The target is the bacterial fructose-specific phosphotransferase enzyme IIB component.

Target sequence: MENLVLTRIDDRLIHGQVMTAWIKNKKATQVVIVDDLVAEDDYMIEVLEMAIPEEIAIGIFNKEDGVTFFSQGLDEPTILLVKGPEVLNYLVDHGINIEEVDVGGMGAGNDRSVLYKNISTSSEENDQFRALLGKNVNVFIQVMPNNKPVDISSYLK

Starting binder: GFFDYLIEKFGLSDSKLRRMVSEIEEELGTDLQGQKKLSPHVEKRLDRAIKYAVERERAANNQ

Folding the sequences together gives this model.
């Protein structure tokens, strides 16, 4: 969709200088986080707002409000940030046009196995990525803007 | 300084405030306690984050 300059999965959302680098690279003026738990957590909302530069607009929504927000269209260069592929399938299934997805951070976990380098996924998450690919969404792994992007389909089983 | 202000405002021990800020630092991947000065924006958000952390602990009642 117009003005959606990056859609990124990072299970830590905003960590260190990674998001600042992407904001500069994409010349984004707005960051939108879609997560049902974060949207209800006033503590985490303040922490995330602290992490984003003051001049950058920030929105934090649950899945339903995320659909409403994106359905209105975007008036400025926007980064969409989520913790996993399930939220993205939900948005796409509700009519939000997402053409590509950057897998930036998915750490190790009990139900996850290494997919590629430092990216780990569960069986369920792999199904979600296959669903995105089946909807013509281009999914690539890229932690930093200067890294070479890697097509996730090369590593899905 | 600002951390002393937070200690006084919320009635916290130095060690409790440091632990709360360390949890935020871990979430962000940044160092707030080692900085000479925090921007007004960071101070405002940190004040609010500590407020919510204190309220959460008080609501638990058995901590």
């Amino acid at each position: 969709m117009e003005n959606l300059v990056l859609t990124r999965i990072d299970d830590r959302l905003i960590h260190g200088q990674v998001m600042t680098a992407w904001i500069k690279n994409k010349k984004a003026t707005q960051v939108v986080i879609v997560d049902d738990l974060v949207a209800e957590d006033d503590y985490m909302i303040e922490v995330l707002e602290m992490a984003i530069p003051e001049e950058i607009a920030i929105g934090i929504f649950n899945k339903e409000d995320g659909v409403t927000f994106f359905s209105q269209g975007l008036d400025e260069p926007t980064i969409l940030l989520v913790k996993g592929p399930e939220v993205l399938n939900y948005l796409v299934d509700h009519g939000i046009n997402i053409e590509e997805v950057d897998v930036g951070g998915m750490g190790a976990g009990n139900d996850r196995s290494v997919l590629y380098k430092n990216i780990s996924t569960s069986s369920e998450e792999n199904d979600q990525f296959r669903a995105l690919l089946g909807k013509n969404v281009n999914v690539f792994i890229q932690v930093m803007p200067n890294n070479k992007p890697v097509d996730i389909s090369s590593y899905l089983k | 300084g600002f951390f002393d202000y937070l200690i006084e405002k919320f009635g916290l021990s130095d060690s409790k405030l440091r632990r709360m800020v360390s949890e935020i630092e871990e979430e962000l991947g940044t160092d707030l306690q080692g900085q000479k000065k925090l921007s007004p924006h960071v101070e405002k958000r940190l004040d609010r984050a500590i407020k919510y952390a204190v309220e959460r602990e008080r609501a638990a009642n058995n901590q």

Every structure and outcome here is a model's prediction, and none has been checked by experiment.

## Round 1: G29K

Q: The binder's Gly29 sits in a loop, just grazing target His15 and Gly16. What does G29K do?

A: The variant is far less likely to bind, by the model, which cannot place it reliably. Lysine's length or charge may not suit this spot. The starting design remains the incumbent, the best so far.

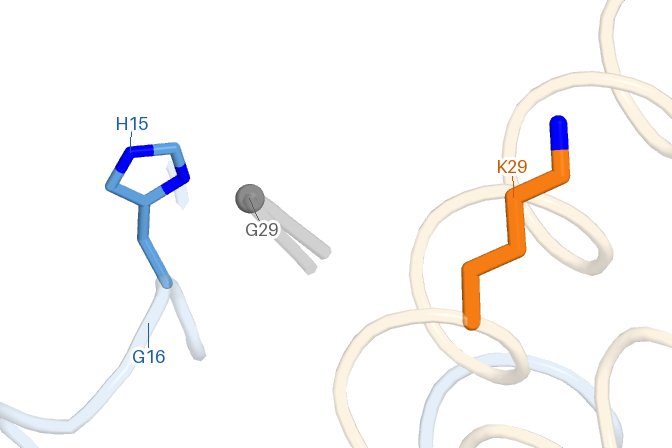
G29K is overlaid on the earlier pose by target His15 and Gly16, with the old residue gray, the new one orange and the target's blue. Only one of the repeated predictions is pictured each time, with dashes for its possible hydrogen bonds; some don't hold up in repeat predictions, and the text doesn't count them.

## Round 2: I24M

Q: Ile24, on binder helix 2, rests against target Tyr43, Val47 and Met50. How does I24M fare?

A: It comes out far behind in the prediction and is dropped. No dependable complex emerges, but this hydrophobic patch may need isoleucine's particular branched shape.

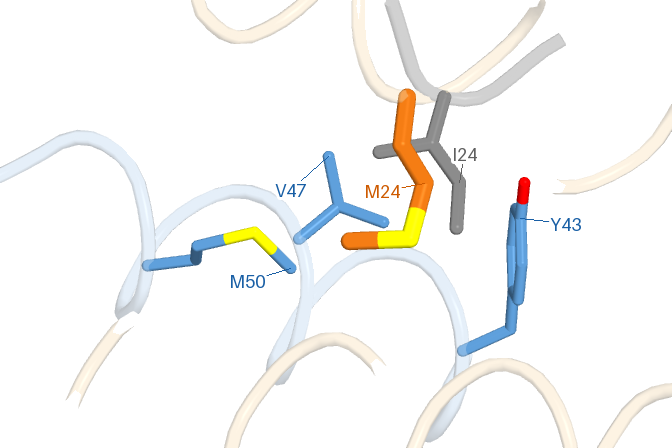
I24M is overlaid on the earlier pose beside target Tyr43, Val47 and Met50.

## Round 3: E27D and R56A

Q: Binder Glu27, on helix 2, touches target Met44 and Val47. Arg56, on helix 3, forms a salt bridge with target Asp41 and leans on Tyr43. What follows from E27D with R56A?

A: The pair is predicted to be very harmful and is discarded. The binder's placement becomes uncertain. Both side chains shorten and may fall short of their partners, but neither mutation can be blamed individually.

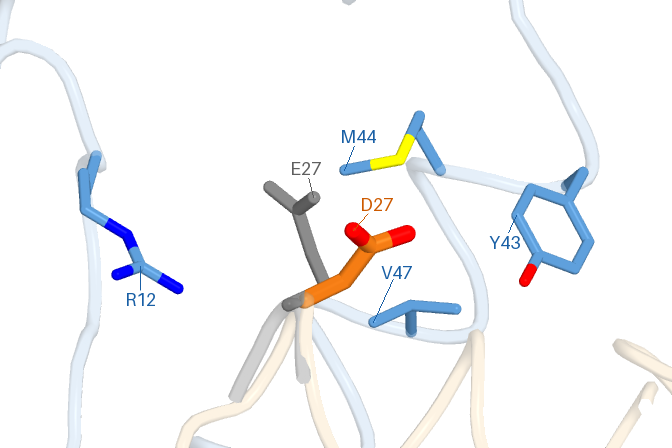
E27D is overlaid on the earlier pose near target Arg12, Tyr43, Met44 and Val47.

## Round 4: L28T and Y52L

Q: Leu28, on binder helix 2, contacts target Val47, Met50 and Ala51 and shares a backbone hydrogen bond with Gly16. Binder Tyr52, on helix 3, lies against target Asp42, Tyr43 and Glu46. What do L28T and Y52L do together?

A: This variant outperforms the incumbent in silico and replaces it. Thr28 keeps the backbone bond and the Ala51 contact, while Leu52 stays on Asp42 and Tyr43. Both side chains are smaller and find no new partner, so the contacts do not explain the gain.

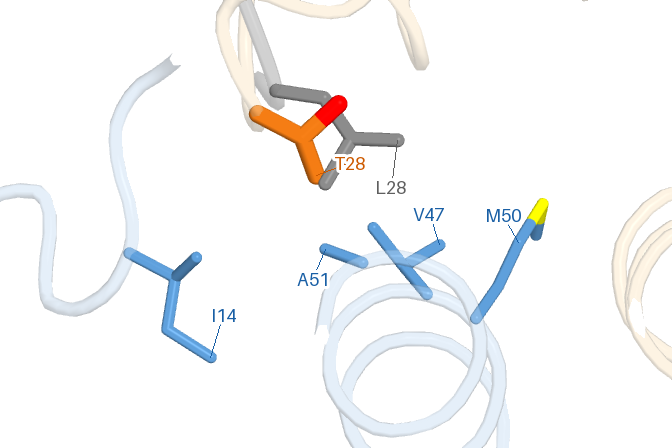
L28T is shown with target Ile14, Val47, Met50 and Ala51.

## Round 5: R56W

Q: Binder Arg56 still pairs with target Asp41. What is the effect of R56W?

A: The design scores far below the incumbent, and arginine stays. The model finds no trustworthy arrangement. Tryptophan is bulky and uncharged, so losing the salt bridge is a plausible cause.

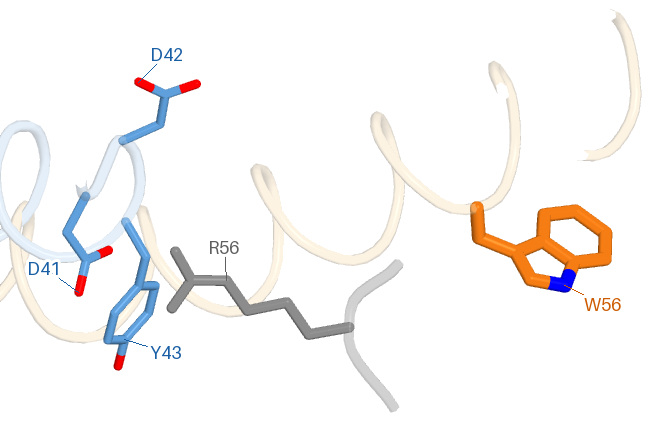
R56W is overlaid on the earlier pose by target Asp41, Asp42 and Tyr43.

## Round 6: R48E

Q: Arg48, on binder helix 3, lies against target Glu46 in a salt bridge. How does R48E compare?

A: By the model, binding becomes much less likely, and the mutation is rejected. There is no reliable structure to inspect, but reversing the charge probably turns attraction into repulsion.

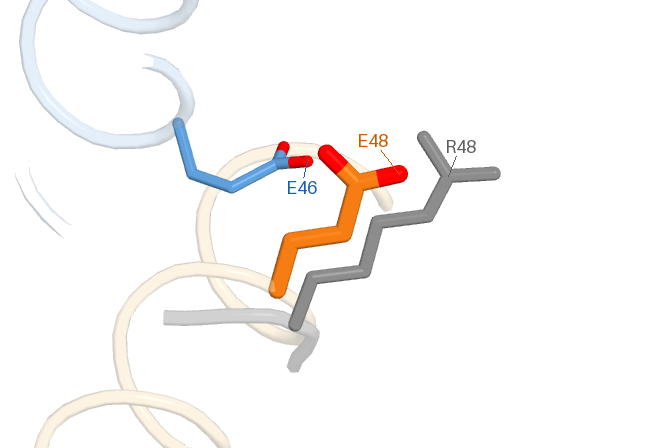
R48E is overlaid on the earlier pose next to target Glu46.

## Round 7: E27I and T30L

Q: Binder Glu27 now touches target Met44, while the binder's loop residue Thr30 has no lasting contact. What comes of E27I with T30L?

A: They come out ahead in the prediction, and both carry forward. Ile27 meets target Met44 and Val47, and Leu30 reaches Met50 and Ala51. Covering more nonpolar surface probably helps, though each mutation's share is unknown.

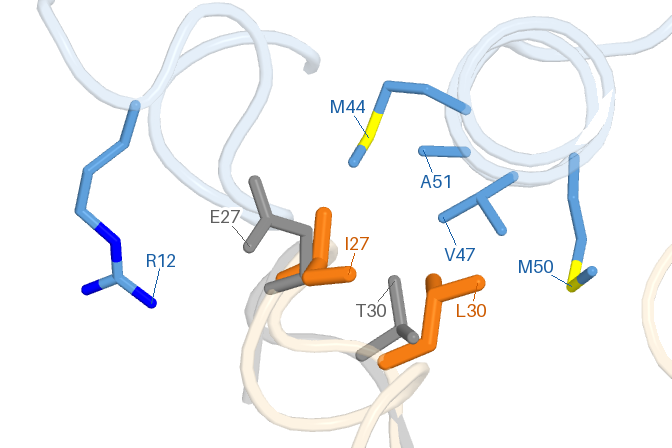
E27I and T30L appear with target Met44, Val47, Met50 and Ala51.

## Round 8: H41Y

Q: His41, on binder helix 3, hydrogen-bonds to the backbone of target Glu49 and touches Glu54. Does H41Y matter?

A: It is predicted to be harmless but no help, so histidine stays. Tyr41 preserves both interactions and also rests on Glu49, suggesting that either polar ring can serve.

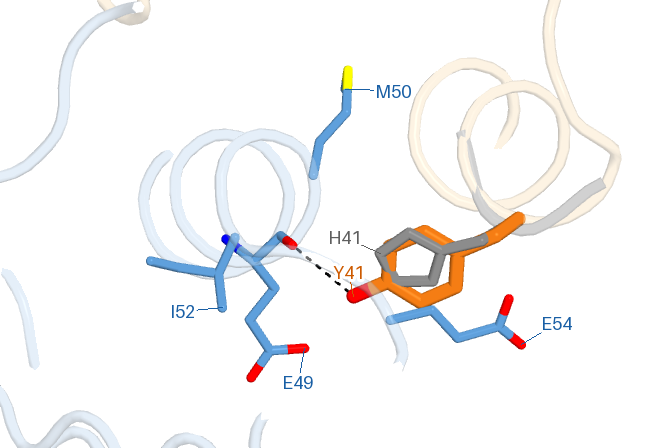
H41Y is shown with target Glu49, Met50, Ile52 and Glu54.

## Round 9: R45H

Q: Arg45, on binder helix 3, forms salt bridges with target Glu46 and Glu49 and lies against Glu49 and Met50. Where does R45H land?

A: It scores above the incumbent and takes over. His45 trades the salt bridges for a hydrogen bond to Glu46 and keeps the packing. Exposed salt bridges often contribute little, and a compact ring may lose less freedom on binding than a flexible arginine.

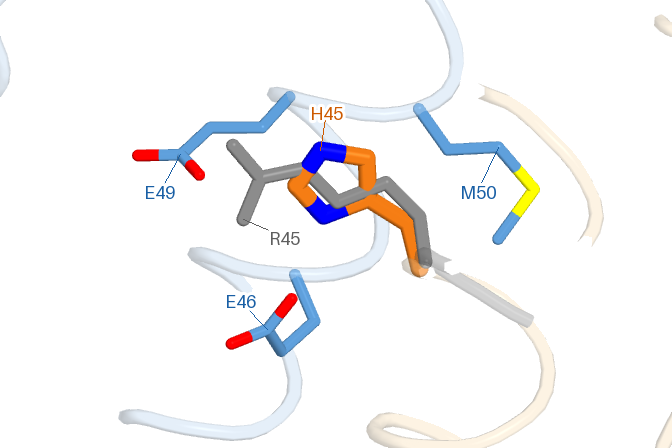
R45H is shown with target Glu46, Glu49 and Met50.

## Round 10: E26S

Q: Glu26, on binder helix 2, hydrogen-bonds through its backbone to target His15. What does E26S change?

A: The prediction hardly moves, and the incumbent stands. Ser26 only brushes target Arg12 and His15, so this position seems to contribute little.

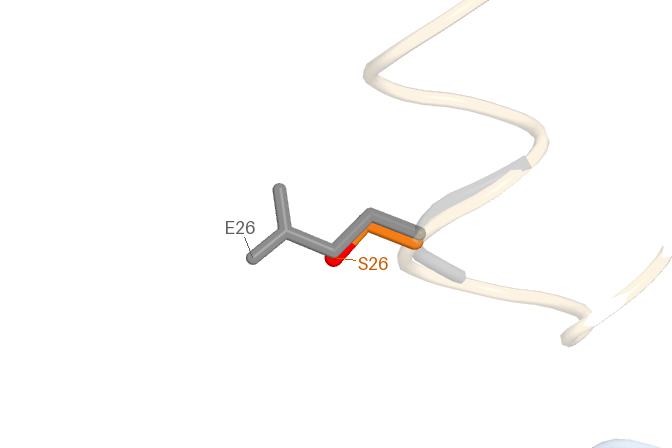
E26S is shown with no target residue close enough to draw.

## Round 11: I27Q and H45Y

Q: Binder Ile27 covers target Met44 and Val47, while binder His45 bonds to target Glu46 and touches Glu49 and Met50. How do I27Q and H45Y fare?

A: The pair underperforms in silico and is set aside. Gln27 keeps Met44 and hydrogen-bonds to the backbone of target Arg12, but both it and binder Thr28 lose Val47. Tyr45 contacts the same residues as histidine, shifting its hydrogen bond to Glu49, and binder Arg48 gains a salt bridge with Glu46. The new polar contacts may not repay the lost packing, though neither mutation is tested alone.

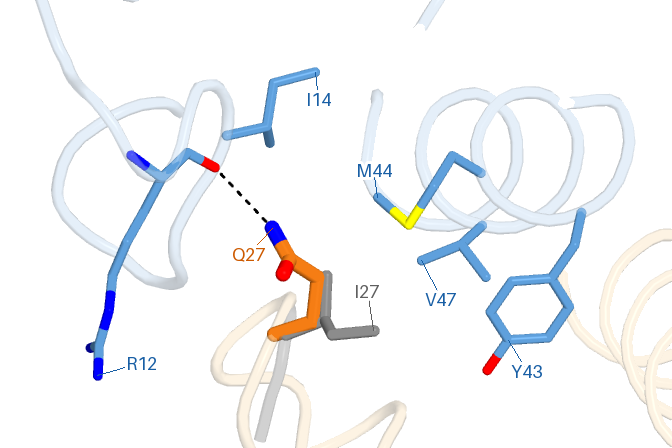
I27Q appears with target Arg12, Ile14, Tyr43, Met44 and Val47.

## Round 12: G29S

Q: Binder Gly29 skims target His15 and Gly16. What happens with G29S?

A: It scores about level with the incumbent and is not kept. Ser29 rests on His15 and hydrogen-bonds to it, without evident benefit. Set beside G29K, this suggests that the loop tolerates a small, neutral side chain.

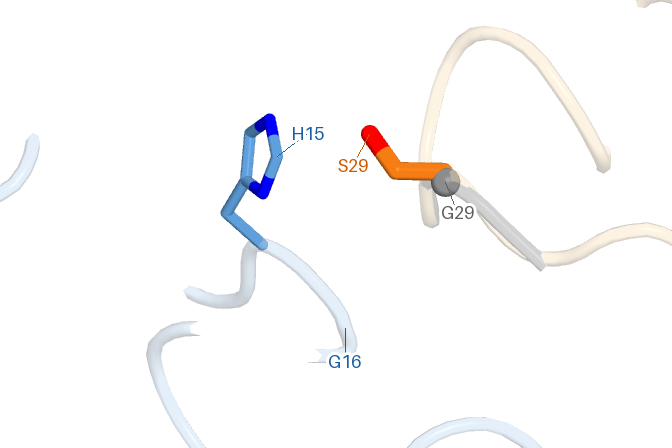
G29S is shown with target His15 and Gly16.

## Round 13: Q35K and L52Y

Q: The binder's loop residue Gln35 has no consistent target contact, and its Leu52 touches target Asp42 and Tyr43. What do Q35K and L52Y bring?

A: The prediction is roughly a tie, so neither is adopted. Lys35 finds no steady partner. Tyr52 regains target Glu46, while binder Arg56 loses a salt bridge it has in the incumbent, to target Asp42. The tie hints that L28T mattered more in round 4, although the surrounding sequence now differs.

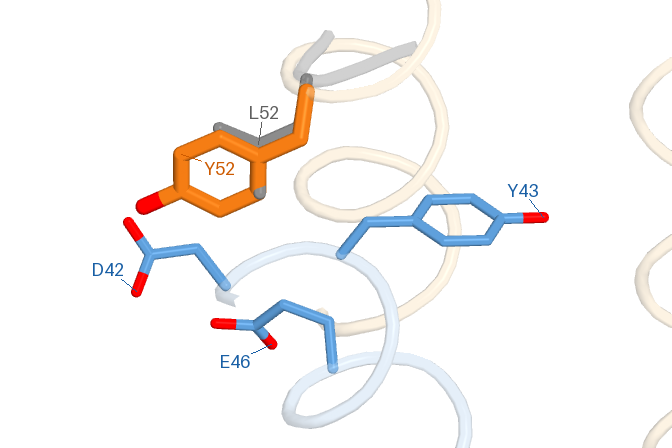
L52Y is shown with target Asp42, Tyr43 and Glu46.

## Round 14: E26Q

Q: Binder Glu26 has its backbone hydrogen bond to target His15. How does E26Q compare?

A: It is neutral in silico, and glutamate stays. Gln26 keeps the bond, so the side chain's charge appears unimportant.

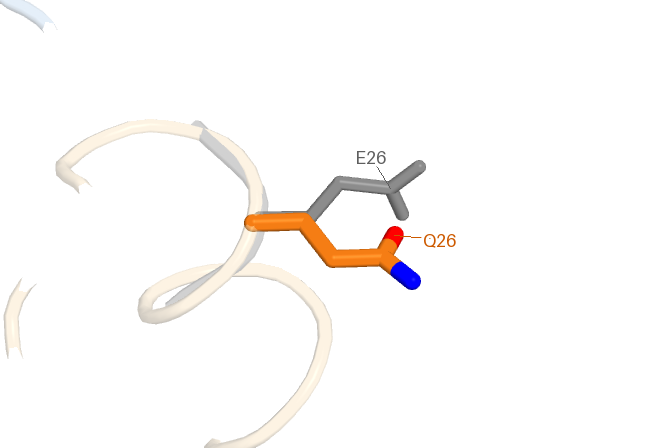
E26Q is shown without target residues, none being near enough.

## Round 15: V42P and H45R

Q: Val42, on binder helix 3, presses on target Met50. Binder His45 bonds to target Glu46 and contacts Glu49 and Met50. What results from V42P with H45R?

A: The variant falls far behind in the prediction and is dropped. Pro42 scarcely reaches Met50. Arg45 recovers its salt bridges, while binder Arg56 loses target Asp42. Undoing round 9 probably costs something, and proline, lacking a backbone NH, may also disturb the helix.

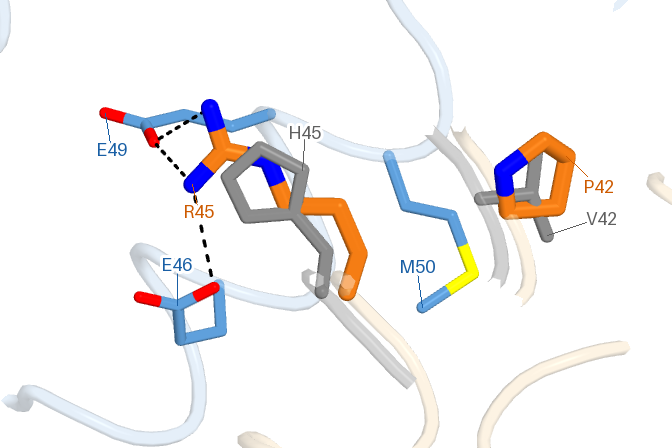
V42P and H45R appear with target Glu46, Glu49 and Met50.

## Round 16: I24L

Q: Binder Ile24 spans target Tyr43, Val47 and Met50. What does I24L do?

A: The model rates it less likely to bind, so isoleucine stays. Leu24 keeps Tyr43 and Val47 but loses Met50. Binder Ile27, Thr28 and Leu32 also lose target Met44, Val47 and Met50, respectively. As with methionine, being hydrophobic seems insufficient: isoleucine's branch close to the backbone may help its neighbours fit.

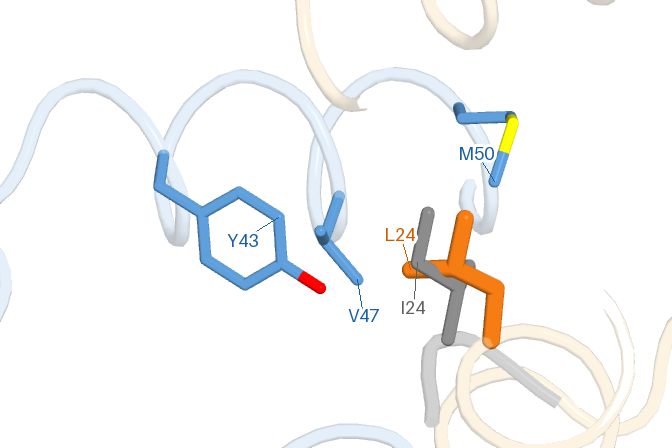
I24L is shown with target Tyr43, Val47 and Met50.

## What the predictions favor

The best design is the incumbent from round 9, carrying E27I, L28T, T30L, R45H and Y52L. It scores far above the start, and its interface is modelled with confidence.

Final binder: GFFDYLIEKFGLSDSKLRRMVSEIEEITGLDLQGQKKLSPHVEKHLDRAIKLAVERERAANNQ

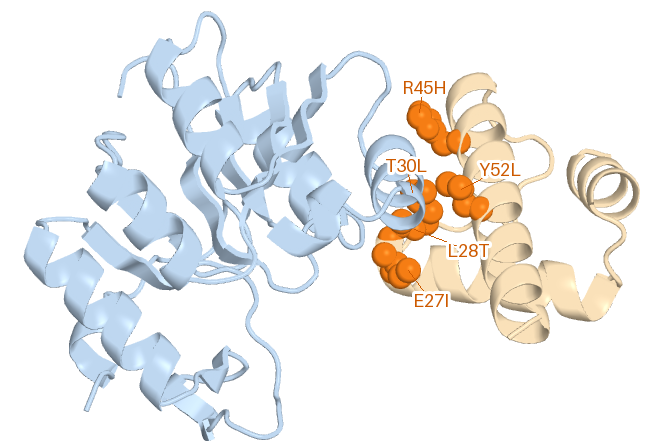
The final complex shows the target in pale blue and the binder in pale orange, with side chains that differ from the start as orange spheres.

The predictions favor close, largely nonpolar coverage of target Tyr43, Met44, Val47, Met50 and Ala51. On the binder, this means isoleucine at 24, supported by Ile27 and by Thr28, whose backbone bonds to target Gly16. Binder Leu30, Leu32, Val42 and Leu46 surround target Met50, while binder Ala49, Leu52 and Ala53 meet target Tyr43.

Along the target's acidic edge, the preferred binder residues are arginine at 56 for Asp41 and Asp42, arginine at 48 and histidine at 45 for Glu46, and a hydrogen-bonding ring at 41 for the Glu49 backbone. Binder position 26 accepts several polar residues, and 52 appears to take leucine or tyrosine.

The model argues against leucine or methionine at binder position 24, lysine at 29, a negative charge at 48 and tryptophan at 56. Aspartate or glutamine at 27, proline at 42, tyrosine at 45 and alanine at 56 are also suspect, though each appears only alongside another mutation.